The target is PTS Gat IIA from Bombilactobacillus mellifer.

Target sequence: MQAIIDPSLIFTDINLTTQTDLFRFMADVLQQKKYIEKPFLKAVIQREAQFPTGMQLQGCGVAIPHTDPQFIKRSFIFFVRPQQPLLFHKMEDPQQTLNVSFVLLLGLDNSGNHLKILQRLMTMFQKQTLIQQLLSSANNAAICDLLKNNLITTN

Starting binder sequence: MDEEEEEEEEKLEEIEAAADKVEEVLDEFRKSKNPREHRKKMRELLKELRELIDEASPGEDSEDGILVKFLLHRLRWLVAELERILEEEEEEED

Predicted complex (target, then binder):
């Protein structure tokens, strides 16, 4: 039942200036916590460059970078809201850029069908109230609960 | 569930199943010492993926949900990976 949402993978208002700085920051945390294999950093940078994941939502941009399951030891969702928006390229038109207000780095391993989580993630992106809470909350525990409640089913 | 919702759900499941199949074959290829054995599977999958992407891709006035667009984006990445591998193998035949 435990979600792939780890409170220690939630960071807000971090001073990051480039997409590469963001990926290095996240990979360092993930490596220290034993979520990933070492080649993950290079792989995710290359995949985002070739197949960018920037998406324009109502009111903000978001990105959901990800890479090969072979580099994932444990599944995770890593949330980062930088202090200033970061430049990403658009998924639907890679020649265009957008300012991304938060990033959800996805580590989905080979252990299961992840379609349901992706469906719930895209549904969450359509709920303007939830997006505003992710943009404005100063409480990482509240963000963690928001992600758990909207991405994980409970009985 | 109306017919449109059931049809879209089946489409999403088909796209995800195709992606999983390709990733499994790529994993087997990367571990194999006999890459020729996987070329035929990869060509068949590449054809299947191209047809699925064409069939599932929206027109200019598409109202497709963001999930369909994201899953097609993933399939396009897998197509590019298969094409790269197969092009490297074709150079050996000349």
């Amino acid at each position: 039942m435990q979600a792939i949402i780890d409170p220690s993978l939630i960071f807000t208002d971090i001073n990051l200036t480039t997409q590469t700085d963001l990926f290095r920051f996240m990979a360092d945390v993930l490596q220290q916590k034993k979520y990933i294999e070492k080649p993950f950093l290079k792989a995710v940078i290359q995949r985002e460059a070739q197949f960018p994941t920037g998406m324009q939502l109502q009111g903000c941009g978001v990105a959901i970078p990800h890479t090969d399951p072979q580099f994932i030891k444990r599944s995770f969702i890593f949330f980062v809201r930088p202090q200033q928006p970061l430049l990403f390229h658009k998924m639907e038109d890679p020649q265009q850029t957008l300012n991304v207000s938060f990033v959800l780095l996805l580590g989905l391993d080979n252990s299961g069908n992840h379609l349901k989580i992706l469906q719930r993630l895209m549904t969450m992106f359509q709920k303007q109230t939830l997006i505003q809470q992710l943009l404005s909350s100063a409480n990482n525990a509240a963000i963690c609960d928001l992600l758990k409640n909207n991405l994980i089913t409970t009985n | 569930m109306d017919e449109e919702e059931e049809e879209e759900e089946e489409k999403l499941e088909e796209i995800e199943a195709a992606a999983d199949k390709v990733e499994e074959v790529l994993d087997e290829f990367r571990k194999s010492k006999n890459p020729r054995e996987h070329r035929k599977k990869m060509r068949e999958l590449l054809k299947e993926l191209r047809e699925l992407i064409d069939e599932a891709s929206p027109g200019e006035d598409s109202e497709d949900g963001i999930l369909v667009k994201f899953l097609l984006h993933r399939l396009r990445w897998l197509v590019a990976e298969l094409e790269r591998i197969l092009e490297e193998e074709e150079e050996e035949e000349d």

All structures and binding outcomes here are computed predictions, with nothing measured in the lab.

## Mutant 1

Q: What does E16S+L71K do to the starting design?

A: It makes binding less likely, by the model. Binder E16 in helix 1 and L71 in helix 3 both rest against target L115, and the mutant cannot be placed reliably. Shortening one and charging the other may leave that leucine poorly covered. Neither edit is kept.

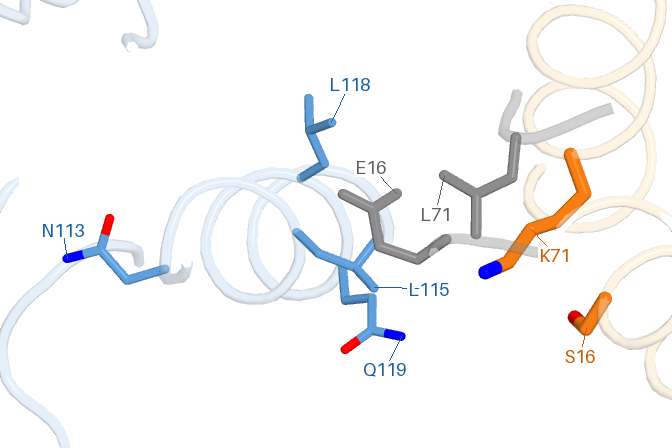
L71K and E16S near target L115, L118 and Q119, with old side chains gray, new ones orange and target residues blue. In every panel, a dashed line is a polar contact in that particular model; the text goes by what most predictions agree on, which may be fewer bonds.

## Mutant 2

Q: How does E16R+R30N fare?

A: The model rates it less likely to bind than the start, which remains the working design. Binder E16 lies against target L115, while binder R30 only grazes target D68 and Q70. The mutant's position is uncertain, so contacts cannot tell which edit hurts.

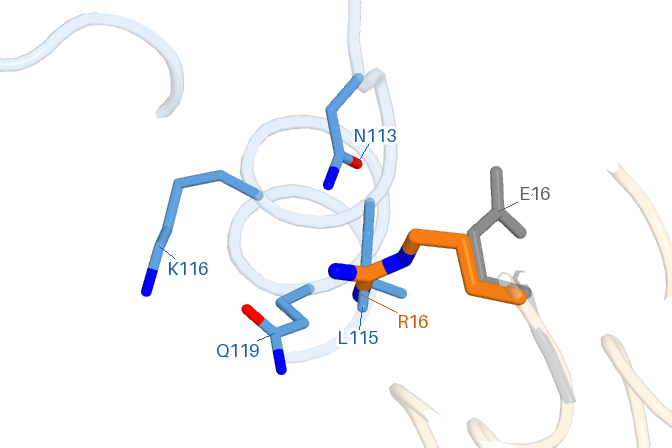
E16R near target N113, L115 and K116, with the mutant overlaid on the earlier pose.

## Mutant 3

Q: What follows from L12F+F70E?

A: Predicted binding becomes far less likely, and both edits are dropped. Binder L12 hardly reaches the target, but F70 in helix 3 nestles among target I64, H66, L118 and M122. No dependable pose emerges. Burying a charge in that mostly nonpolar pocket is the likelier problem.

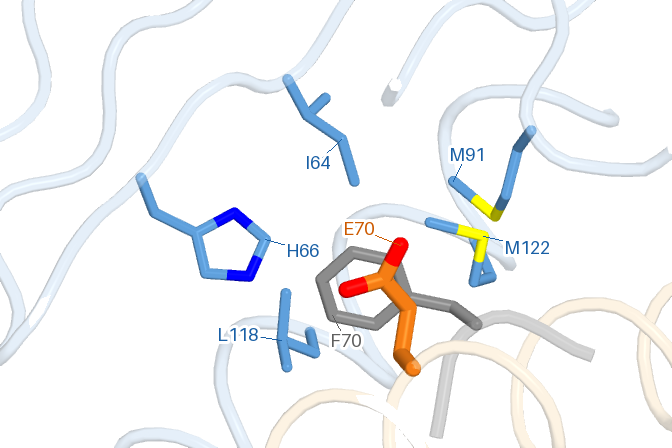
F70E among target I64, H66, L118 and M122.

## Mutant 4

Q: And E23Y+H73N?

A: This mutant is far more likely to bind, by the model, and becomes the working design. In helix 1, binder E23 touches target P69, whereas Y23 also covers target D68, plausibly helped by losing a negative charge near that aspartate. In helix 3, N73 keeps the histidine's contacts with target F51 and M91 but gives up its hydrogen bonds to the backbone of target F51 and P52. Neither edit can be credited alone.

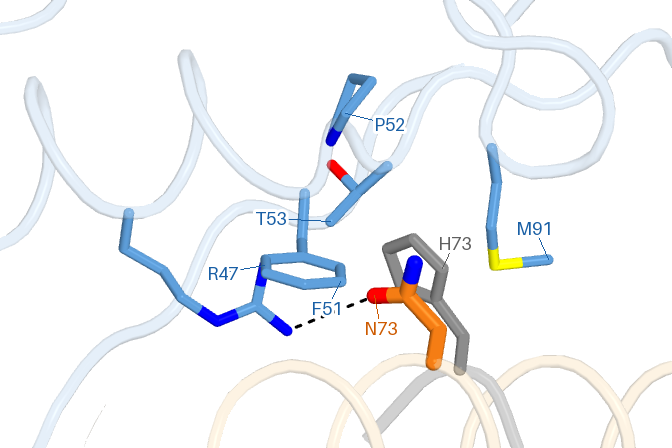
H73N beside target F51, P52 and M91.

## Mutant 5

Q: What comes of R30L+R76Y+W77F?

A: The model finds binding far less likely, so the working design stands. Binder R30 forms a salt bridge with target D68, binder R76 leans on target F51, and binder W77 spans target R47, F51 and D68. The mutant has no trustworthy pose, perhaps because leucine cannot pair with a charge and phenylalanine covers less than tryptophan.

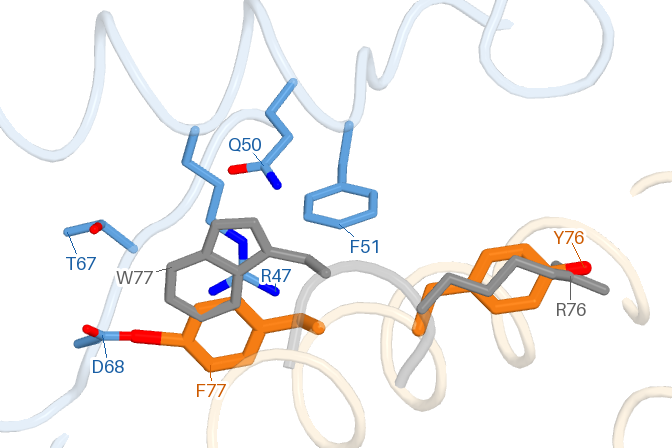
W77F and R76Y near target R47, F51 and D68.

## Mutant 6

Q: Where does E16Y+K69M lead?

A: To a design more likely to bind, by the model, and both edits carry forward. Binder E16 by now has no stable contact, while Y16 lies along target N113, H114 and L115 and hydrogen-bonds to the H114 backbone. The ring may supply a broad surface that serine and arginine lack. In helix 3, M69 trades the lysine's salt bridge with target E92 for packing against target M91 and E92.

Elsewhere, binder Y23 gains a hydrogen bond to target D68, and binder R30 swaps its salt bridge for a hydrogen bond to target Q70.

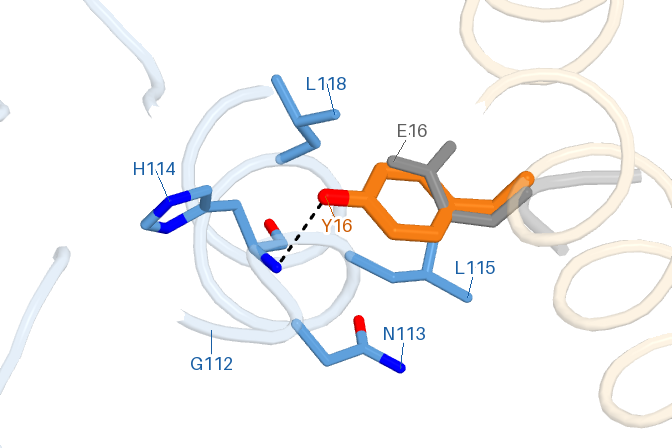
E16Y alongside target N113, H114 and L115.

## Mutant 7

Q: What happens with R30L+W77L?

A: The mutant is far less likely to bind in the prediction and is set aside. Binder R30 hydrogen-bonds to target Q70, and binder W77 covers target R47, Q50 and F51 while hydrogen-bonding to D68. Leucine side chains can make neither bond, which may be why no clear pose is found.

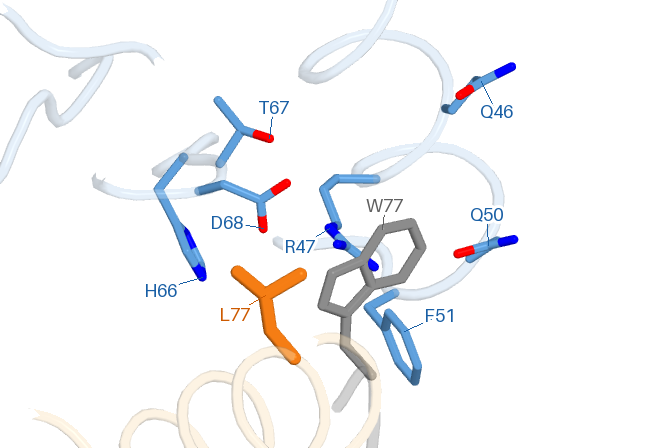
W77L near target R47, Q50, F51 and D68.

## Mutant 8

Q: How does the model judge L12A+R30M+L67K?

A: As far less likely to bind, so nothing is kept. Binder L12 is marginal at the interface and R30 bonds to target Q70, while L67 in helix 3 presses against target L118, Q119 and M122. The new pose is unreliable, but a charged lysine plausibly suits that greasy helix face poorly.

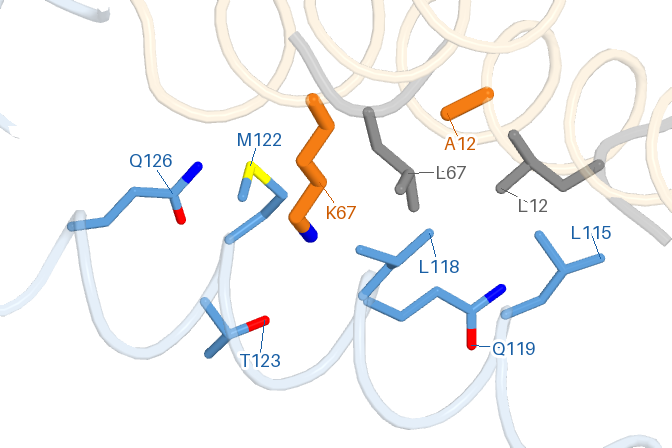
L67K and L12A near target L115, L118, Q119 and M122.

## Mutant 9

Q: What is the effect of E9I+R76I?

A: The modelled chance of binding falls sharply, and the working design stays. Binder E9 in helix 1 hydrogen-bonds to target Q119, whereas I9 makes no lasting contact, perhaps for lack of reach. Binder I76 still touches target F51, as the arginine does. Binder Y23 and W77 both lose their hydrogen bonds to target D68.

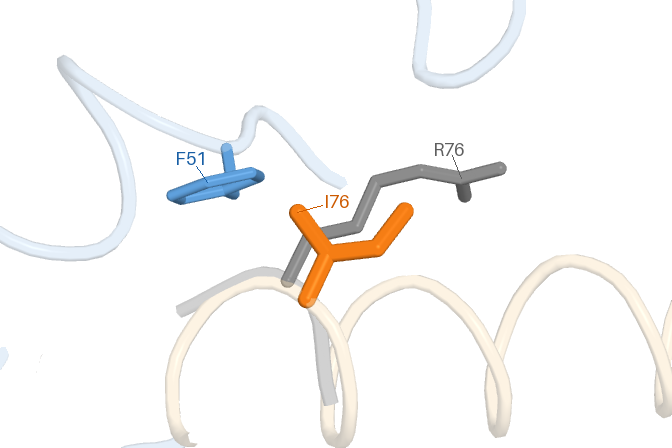
R76I beside target F51.

## Mutant 10

Q: What about L12M+Y23E+R76D?

A: By the model, it is far less likely to bind and goes no further. Binder Y23 covers target D68 and P69, but E23 only brushes P69. Binder M12 loses even the leucine's faint contacts, and D76 still meets target F51. The lost ring and two new acids may outweigh gains such as the restored salt bridge from binder R30 to target D68.

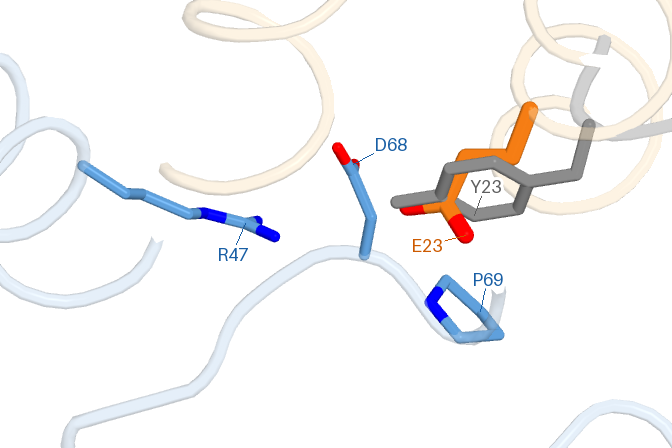
Y23E near target D68 and P69.

## Mutant 11

Q: How does E13W+Y16S+Y23K compare with the working design?

A: It is far less likely to bind, the model says, and is discarded. Binder W13 and S16 scarcely reach target L115, which E13 and Y16 both lie against, and the bond to the target H114 backbone disappears. Binder K23 holds target P69 but not D68. Helix 1 seems to depend on its tyrosines, and the added tryptophan does not replace them.

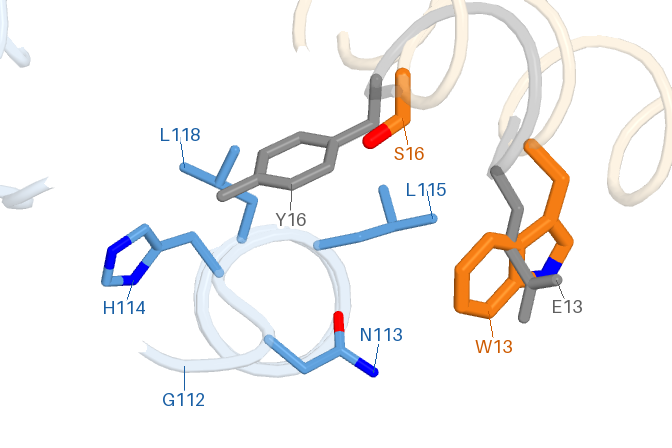
Y16S and E13W near target N113, H114 and L115.

## Mutant 12

Q: What does Y23K+N73F bring?

A: A much lower predicted likelihood of binding, so neither edit stays. The binder settles in a different pose. Its K23 moves from target D68 and P69 to E92 and P94. Where binder N73 touches target F51, F73 instead sits among target M55, I64, M91, L118, L121 and M122. The new ring may compete for the pocket that binder F70 normally fills.

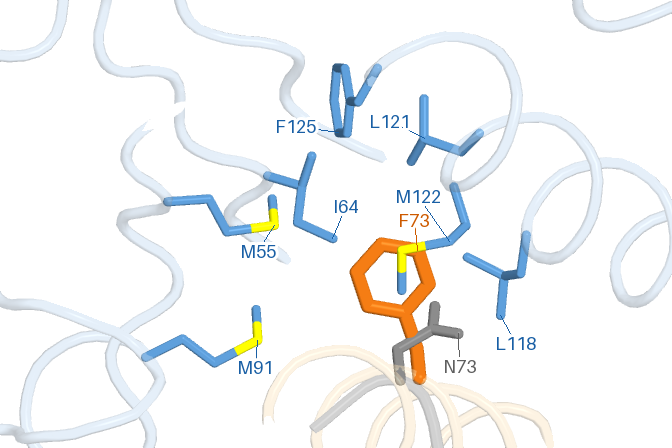
N73F among target I64, M91, L118 and M122, with the old binder overlaid on the new pose.

## Mutant 13

Q: How does F70V+R76K turn out?

A: Binding is far less likely, by the model, and the working design is unchanged. Binder V70 keeps target I64 and M91 but loses the phenylalanine's contacts with target H66, L118 and M122. Binder K76 still touches target F51. An underfilled pocket is the probable cause, suggesting that position 70 needs bulk as well as nonpolar character.

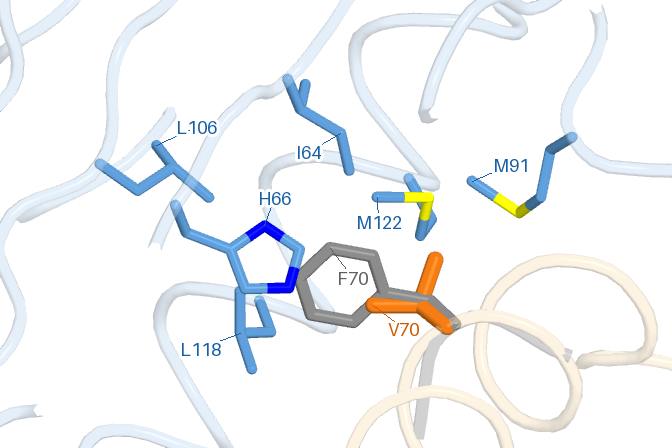
F70V among target I64, H66, M91, L118 and M122.

## Mutant 14

Q: What results from E9M+L12I+R74N?

A: The model makes this mutant more likely to bind, and it becomes the working design. In helix 3, binder R74 sits near the equally positive target R47, whereas N74 hydrogen-bonds to it, plausibly turning repulsion into attraction. Binder M9 packs against target Q119 in place of a hydrogen bond, and I12 makes firmer contact with target L115. Binder Y23 loses its hydrogen bond to target D68, so that bond appears dispensable. The three edits share the credit.

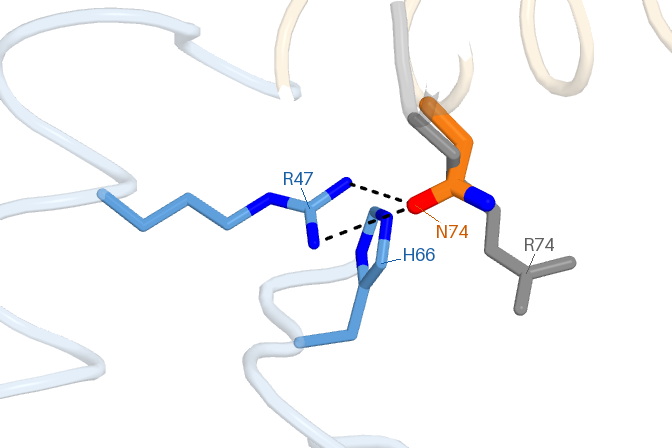
R74N beside target R47 and H66.

## Mutant 15

Q: What does N73L+W77K do?

A: It leaves the binder far less likely to bind, by the model, and is not adopted. Binder N73 touches target M91, and binder W77 lies across target R47, F51 and D68. The mutant cannot be positioned with confidence. Lysine may fit badly because it removes the broad ring and brings positive charge near target R47.

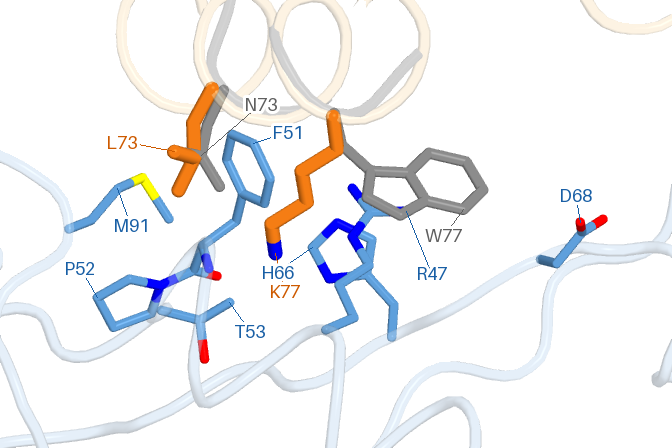
N73L and W77K near target R47, F51, D68 and M91, with the mutant overlaid on the earlier pose.

## What the target wants

The best design is mutant 14, carrying E9M+L12I+E16Y+E23Y+K69M+H73N+R74N. By the model, it is far more likely to bind than the start, and its interface is confidently predicted.

Final sequence: MDEEEEEEMEKIEEIYAAADKVYEVLDEFRKSKNPREHRKKMRELLKELRELIDEASPGEDSEDGILVMFLLNNLRWLVAELERILEEEEEEED

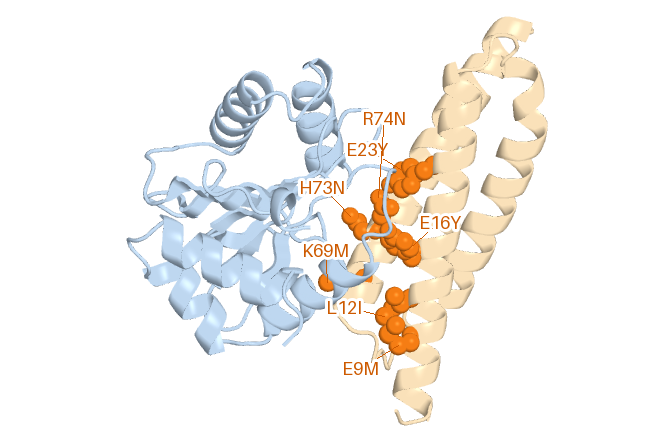
The final complex, with the target pale blue, the binder pale orange and side chains that differ from the start as orange spheres.

Since edits always come in groups, each position's preference is an inference. On binder helix 3, the predictions favor a large aromatic F70 in the pocket of target I64, H66, L106, L118 and M122, with nonpolar I66 and L67 against target M122. They favor W77 across target R47, F51 and D68, and M69 against target M91 and E92. Small, neutral asparagines suit binder positions 73 and 74, by target M91 and R47 respectively.

On binder helix 1, they favor Y16 along target H114 and L115, Y23 on target P69, I12 against target L115, and a long, flexible M9 reaching target Q119. Binder R30, by target D68, and R76, on target F51, are best retained, as every mutant replacing either fares worse.

The predictions disfavor charges at binder positions 67, 70 and 71, smaller side chains at 70 and 77, bulky hydrophobic ones at 73, loss of the two tyrosines, and positive charge facing target R47.